Mutating a nanobody against a DUF6129 domain-containing protein

Our target is a DUF6129 domain-containing protein from Pseudomonadota, possibly a single domain of it: MIDSIRIDAARLEAIVHALLELPATLDDESVAGSMRSLFPDLRFTSCADDDIPARSKPVAEVGKAAASEAPLFRLYLIDASEHCLRLTNDPELACGIVLARCDED

Our starting nanobody, numbered sequentially along the chain, is: QVQLQESGGGLVQAGGSLRLSCAASGNTSDVVSRGWYRQAPGKEREFVAGILFSLTRYADSVKGRFTISRDNAKNTVYLQMNSLKPEDTAVYYCAATEYGSRSPYWGQGTQVTVSS

Here is the predicted structure of the unmutated complex.
Amino acid sequence: MIDSIRIDAARLEAIVHALLELPATLDDESVAGSMRSLFPDLRFTSCADDDIPARSKPVAEVGKAAASEAPLFRLYLIDASEHCLRLTNDPELACGIVLARCDED
Amino acid sequence: QVQLQESGGGLVQAGGSLRLSCAASGNTSDVVSRGWYRQAPGKEREFVAGILFSLTRYADSVKGRFTISRDNAKNTVYLQMNSLKPEDTAVYYCAATEYGSRSPYWGQGTQVTVSS
Repeated sequence: MIDSIRIDAARLEAIVHALLELPATLDDESVAGSMRSLFPDLRFTSCADDDIPARSKPVAEVGKAAASEAPLFRLYLIDASEHCLRLTNDPELACGIVLARCDED
Repeated sequence: QVQLQESGGGLVQAGGSLRLSCAASGNTSDVVSRGWYRQAPGKEREFVAGILFSLTRYADSVKGRFTISRDNAKNTVYLQMNSLKPEDTAVYYCAATEYGSRSPYWGQGTQVTVSS
């Protein structure tokens, strides 16, 4: 049985801060790669926020596009504790983060 | 409701390959992850592979031999099974999990039989 990696509030704030420090010009795979380097115990995957179910509740919104004031990213927690990959809002079950890039449209 | 339909099972000799497909239909807008499980006679259903966006996971017994992939346009996930062993003989079930749910939807299963 592999133990779940916890993402408490302090850890989430560190993740948000690190993401904001990355160059705005990085593509999704470069962002995910940089985040894996900074947090090697966590899993990171990227997607367009449009690919997330509409009723999903993000745990954080990161950054702000100048024109639309929409966030640059929405973050969702990944639970892999029962082998089935799921999104969760329980930080004690979380082992990783979906980095969902938001479009200004 | 989500409906899942597996296909691609059958009889194959050890060392061979099969590709399973799982097409999803119905209201899939809340599905966040897809996966494959298997159940051999007399055993409990066990995890084989899962996918959430680009993140994949595999059971240790299949790593390096099986690959999960998806085609979002067809709403279909695949399980490419290479270097098959008699121990891989099982009914293979696909699963889809919605946001906020702990109970996945299950397909009816497809039989894979690997002969020596």

Every structure and binding outcome here is computed, and nothing has been measured.

We begin with Ser33→Leu in the binder's CDR1, and the modelled complex seems far more loosely bound. Serine rests against target Leu85 and hydrogen-bonds to its backbone. Leucine cannot make that bond, which may be why the binder no longer finds a reliable placement.

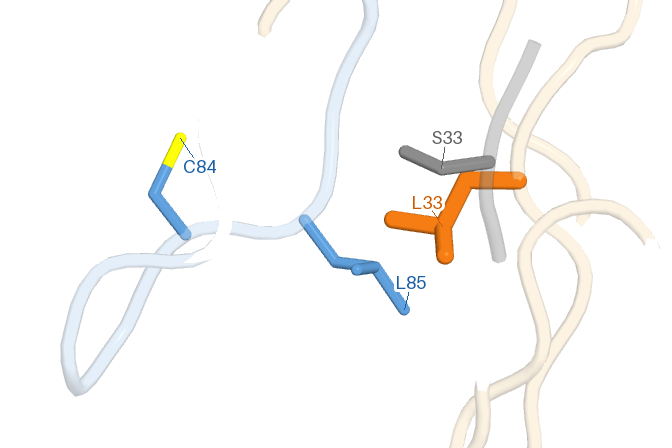
Ser33→Leu beside target Cys84 and Leu85, with the old side chain gray, the new one orange and the target blue. Throughout, dashed lines are the polar contacts of just the one model drawn; a bond that most other predictions lack is treated as absent in the text.

The Ser29→Phe, Ile51→Trp variant is predicted to be a much weaker binder than the start. The original residues only graze target Pro53 and Leu85, respectively. The large rings might distort their loops, but we have no dependable pose to check.

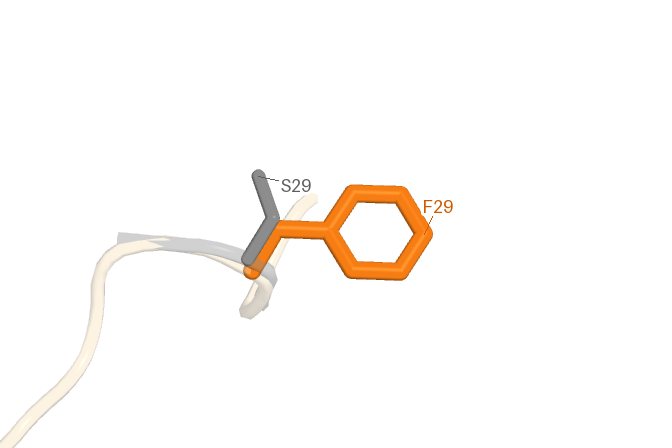
Ser29→Phe, with no target residue near enough to draw.

Against the target, the Phe53→Leu form is expected to perform worse. In CDR2, phenylalanine lies against target Thr45, Cys47, Asp51, Ile52 and Val98. Leucine loses Thr45 and Asp51, and neighbouring binder Ser54 loses its backbone hydrogen bond to Thr45. The ring probably fills this patch more completely.

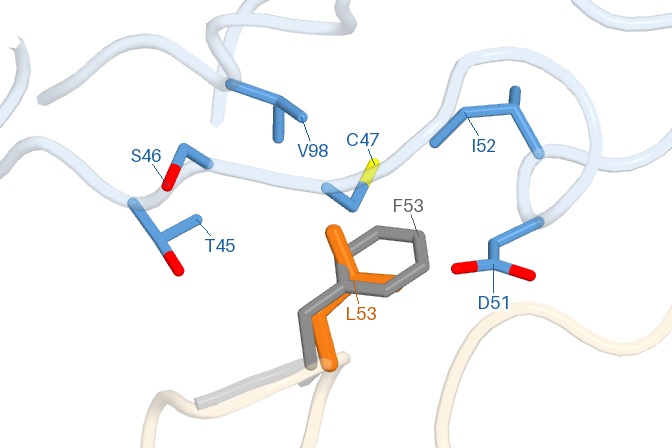
Phe53→Leu among target Thr45, Cys47, Asp51, Ile52 and Val98.

With Val32→Met in CDR1, the predicted complex seems much looser. Valine nestles against target Pro53 and Leu87, while the methionine candidate has no convincing position on the target. Both side chains are hydrophobic, so that property alone is apparently not enough.

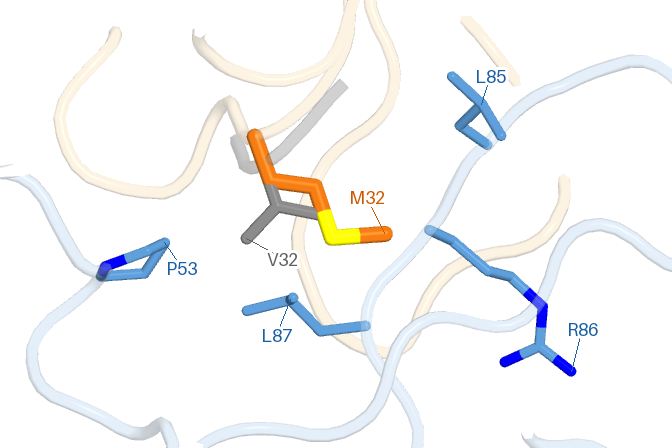
Val32→Met near target Pro53 and Leu87.

The Tyr99→Phe variant is computed to bind far more weakly. This CDR3 tyrosine touches target Pro53, Arg55, Ser56 and Leu87, hydrogen-bonding to Arg55 through its backbone and to the Lys57 backbone through its hydroxyl. Removing just the hydroxyl leaves the pose uncertain, suggesting it is an important anchor in this design.

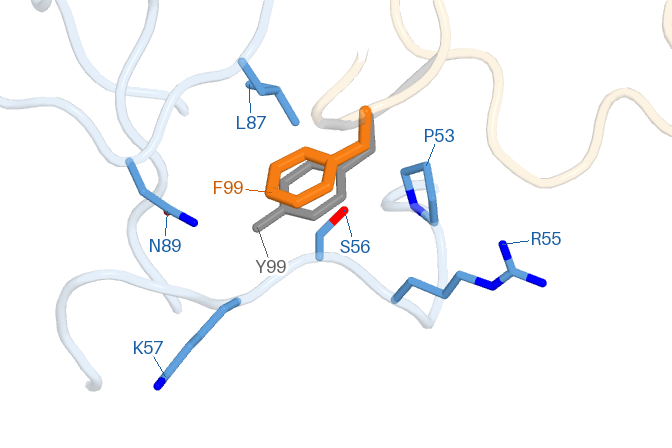
Tyr99→Phe beside target Arg55, Ser56 and Lys57.

The form combining Phe53→Ser and Leu55→Ile performs far worse in the prediction. Binder Leu55 normally lies against target Arg43, Thr45, Ile78 and Leu85, adjoining the patch that binder Phe53 covers. No reliable pose emerges. Losing the ring is a plausible cause, though we cannot separate the mutations.

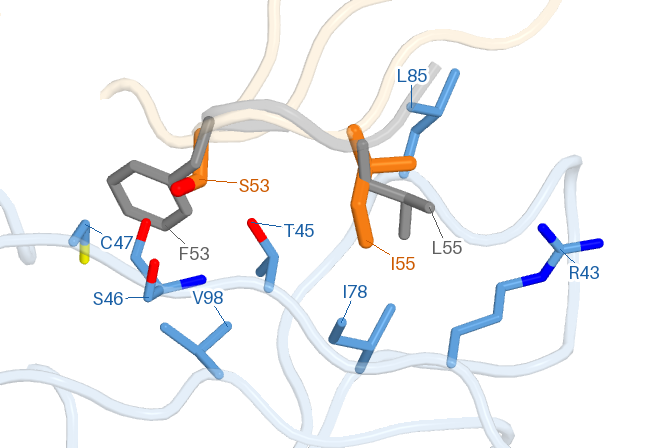
Phe53→Ser and Leu55→Ile near target Thr45, Cys47 and Ile78.

With Val32→Tyr and Tyr99→Leu, the modelled complex seems about as tightly bound as the start, which remains the best design so far. Leu99 gives up both hydrogen bonds and the contact with target Leu87. Meanwhile, binder Tyr32 keeps valine's partners, reaches target Arg86 and hydrogen-bonds to the Leu87 backbone. One loop may be making up for the other.

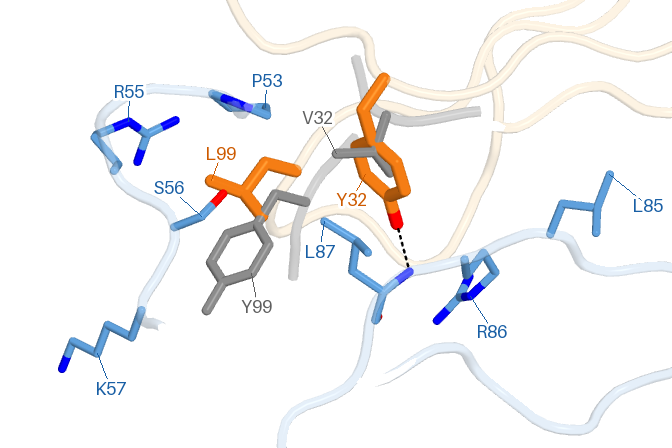
Val32→Tyr and Tyr99→Leu around target Pro53, Arg55 and Leu87.

The Ser29→Val, Val31→Trp variant is predicted to be a weaker binder. Both original residues brush target Pro53, and neither replacement keeps a lasting contact. The framework gains contacts with target Cys84, but binder Asp30 loses its salt bridge to target Arg55, perhaps because changing its neighbours shifts CDR1.

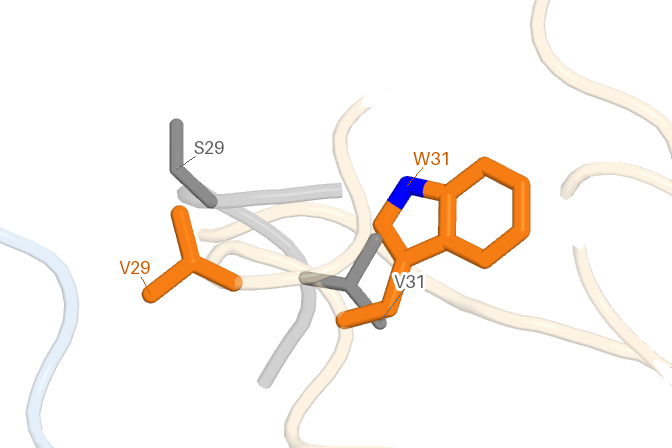
Ser29→Val and Val31→Trp, with no target residue within drawing range.

The Gly50→Phe, Leu55→Val form is expected to fare much worse. Glycine only skims target Leu85, and valine shortens the side chain that reaches target Arg43, Thr45, Ile78 and Leu85. Crowding or lost packing could be responsible, but the placement is too uncertain to tell.

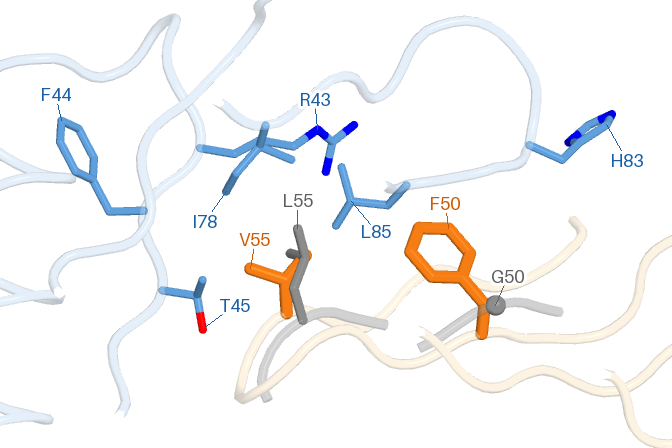
Gly50→Phe and Leu55→Val near target Arg43, Ile78 and Leu85.

With Tyr99→Trp and Ser101→Gln, the computed complex seems more loosely bound. Tryptophan keeps only target Ser56 and Leu87 and makes neither of tyrosine's hydrogen bonds. Binder position 101 hardly meets target Arg86 either way. That points toward position 99, without isolating it.

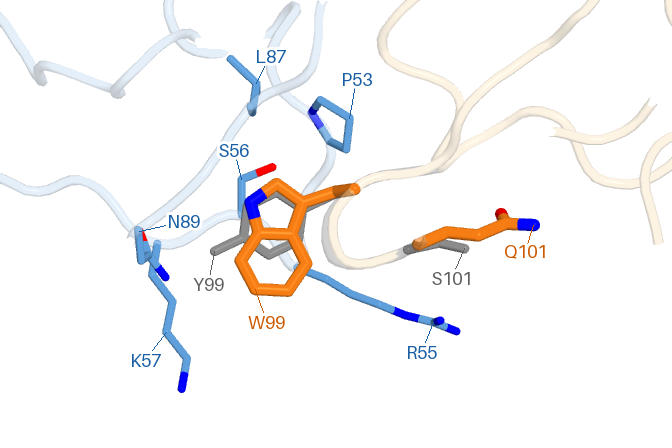
Tyr99→Trp and Ser101→Gln with target Ser56, Lys57 and Leu87.

The Asp30→Phe variant is modelled as a far weaker binder. Aspartate pairs its negative charge with target Arg55, which a neutral ring cannot do. The candidate has no trustworthy pose, suggesting that this salt bridge helps position CDR1.

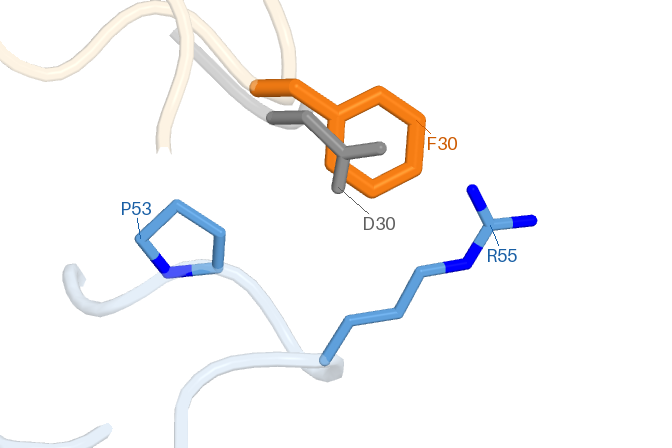
Asp30→Phe beside target Pro53 and Arg55.

Against the target, the Arg57→His form is predicted to perform better. This CDR2 arginine touches target Ala80, His83 and Leu85 and hydrogen-bonds to the Ala80 backbone, but it also sits near the positive target Arg43. Histidine, mostly neutral, keeps only Leu85. Relief from repulsion probably outweighs the lost contacts, and we carry His57 forward.

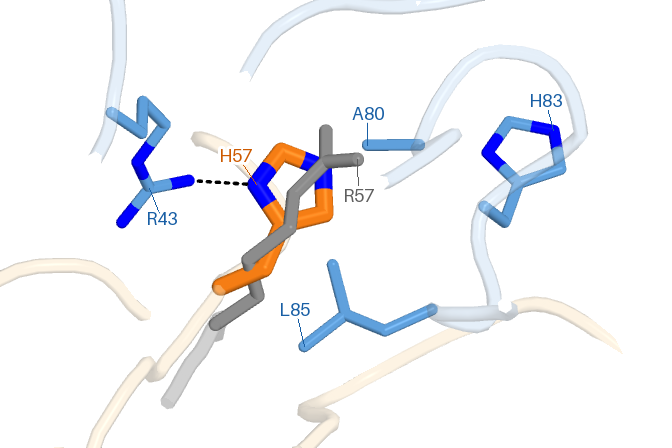
Arg57→His among target Arg43, Ala80, His83 and Leu85.

With Ile51→Phe and Tyr99→Arg added, the modelled complex seems far looser than the best design so far. Isoleucine scarcely reaches target Leu85, whereas tyrosine bonds to target Arg55 and Lys57. Arginine may be unwelcome beside those positive residues, though without a credible pose we cannot assign blame.

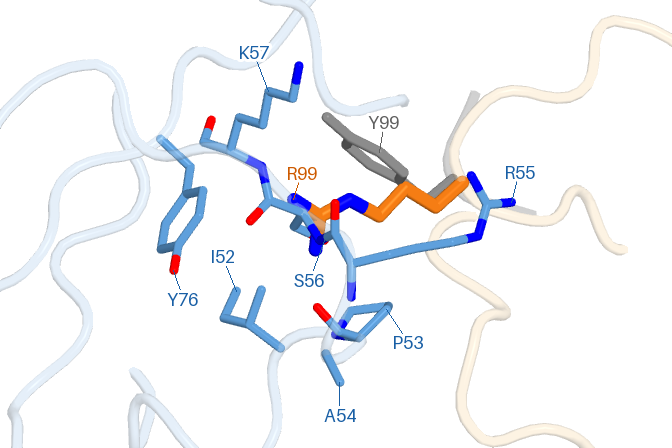
Tyr99→Arg, laid onto the earlier design's pose, near target Arg55 and Lys57.

The Asp30→Gly, Leu52→Ser variant is expected to bind much more weakly. It removes both the charge that pairs with target Arg55 and a CDR2 leucine resting on target Leu85 and Arg86. Either loss might explain why the binder cannot be placed reliably.

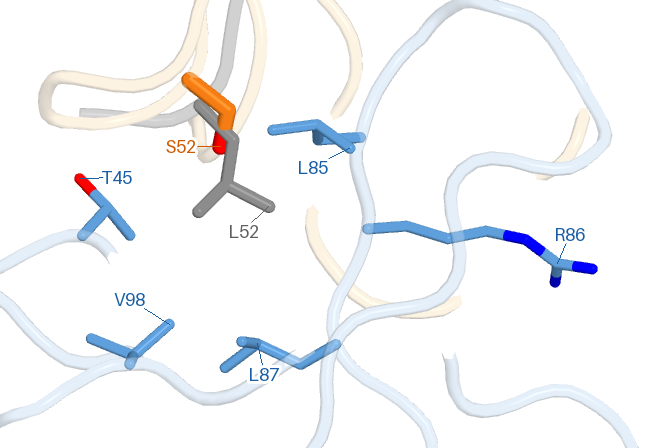
Leu52→Ser beside target Leu85, Arg86 and Leu87.

The form with Thr97→Asn and Arg102→Asp, both in CDR3, is computed to perform better than the best design so far. Position 97 trades a glancing touch on target Cys84 for one on Leu85, and position 102 has no lasting contact before or after. Elsewhere, binder Tyr37 gains a hydrogen bond to the target His83 backbone, binder Phe47 meets target Glu82, and binder Leu52 reaches target Leu87, although binder Ser33 loses some packing. The benefit looks indirect, and we keep both mutations without knowing which matters.

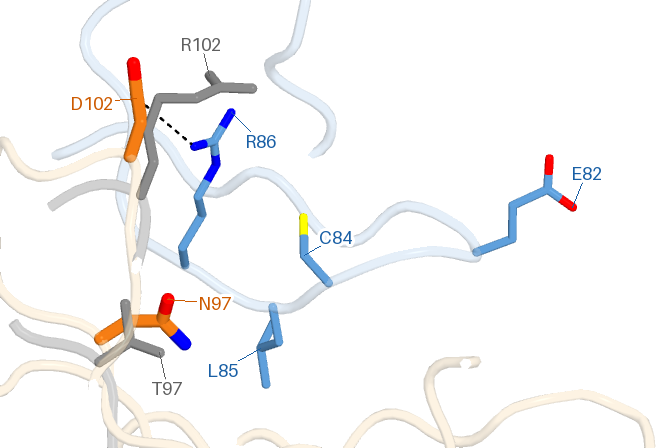
Thr97→Asn and Arg102→Asp with target Glu82, Cys84, Leu85 and Arg86.

With Phe53→Pro and His57→Glu, the predicted complex seems looser than this new best. In that design, His57 now hydrogen-bonds to target Arg43 and the backbones of Ala80 and Ser81. Glutamate swaps those bonds for a salt bridge to Arg43, while proline loses target Ile52 and Val98. Binder Asp60 also approaches the like-charged target Glu82. The salt bridge apparently cannot cover the combined cost.

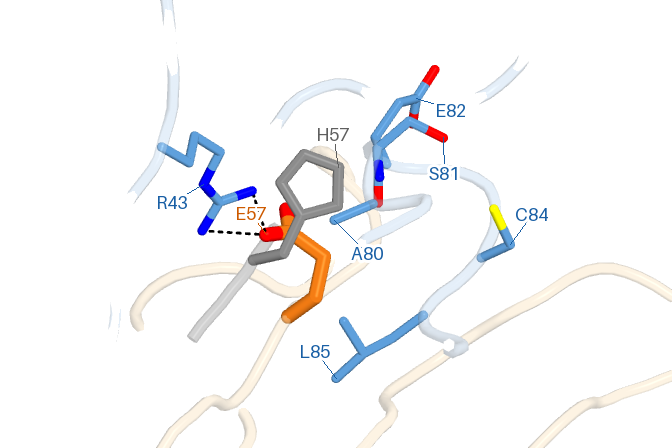
His57→Glu near target Arg43, Ser81 and Leu85.

The Asp30→Trp, Leu52→Ile variant is a weaker binder in the prediction. Tryptophan leans on target Pro53 and Arg55 but forms no salt bridge, and isoleucine keeps target Leu85 and Arg86 while losing Leu87. The new packing seems insufficient to repay these losses.

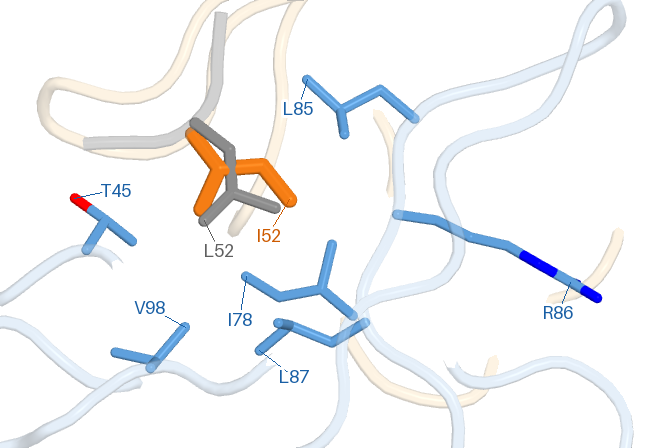
Leu52→Ile beside target Leu85, Arg86 and Leu87.

Against the target, the His57→Gly form is expected to perform worse. Glycine abandons the hydrogen bonds to target Arg43, Ala80 and Ser81 and only grazes Leu85. So histidine appears to offer more than the absence of a positive charge.

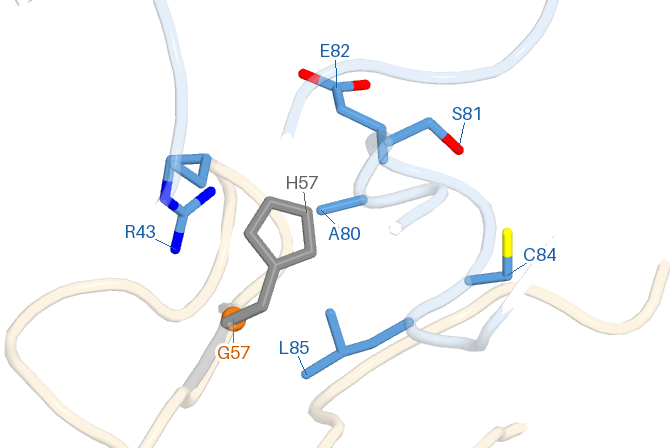
His57→Gly near target Arg43, Ala80, Ser81 and Leu85.

The best design overall therefore carries Arg57→His, Thr97→Asn and Arg102→Asp. It is predicted to bind far better than the start, with moderate confidence in its modelled interface.

Its sequence is: QVQLQESGGGLVQAGGSLRLSCAASGNTSDVVSRGWYRQAPGKEREFVAGILFSLTHYADSVKGRFTISRDNAKNTVYLQMNSLKPEDTAVYYCAANEYGSDSPYWGQGTQVTVSS

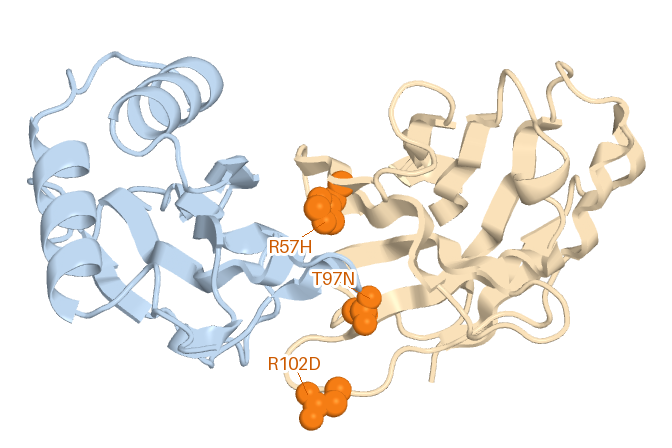
The whole final complex, target pale blue and binder pale orange, with Arg57→His, Thr97→Asn and Arg102→Asp as orange spheres.

So what does this target want? In CDR2, the predictions favor hydrophobic side chains: Leu52 against target Leu85 through Leu87, aromatic Phe53 over target Cys47, Ile52 and Val98, and Leu55 against target Ile78. At binder position 57, near target Arg43, they favor histidine, which can hydrogen-bond while staying largely neutral.

In the other loops, they favor acidic Asp30 opposite target Arg55, Val32 against target Pro53 and Leu87, small polar Ser33 at the target Leu85 backbone, and Tyr99 bonding to the target Lys57 backbone. Binder Tyr32 with Leu99 is a roughly equal alternative, and Asn97 with Asp102 helps as a pair, perhaps through framework contacts.

The predictions discourage arginine beside target Arg43, shrinking binder Phe53, and giving up the salt bridge or backbone hydrogen bonds without compensation. Large rings at binder positions 29, 31, 50 and 51 also look unpromising, although each appears only alongside another mutation.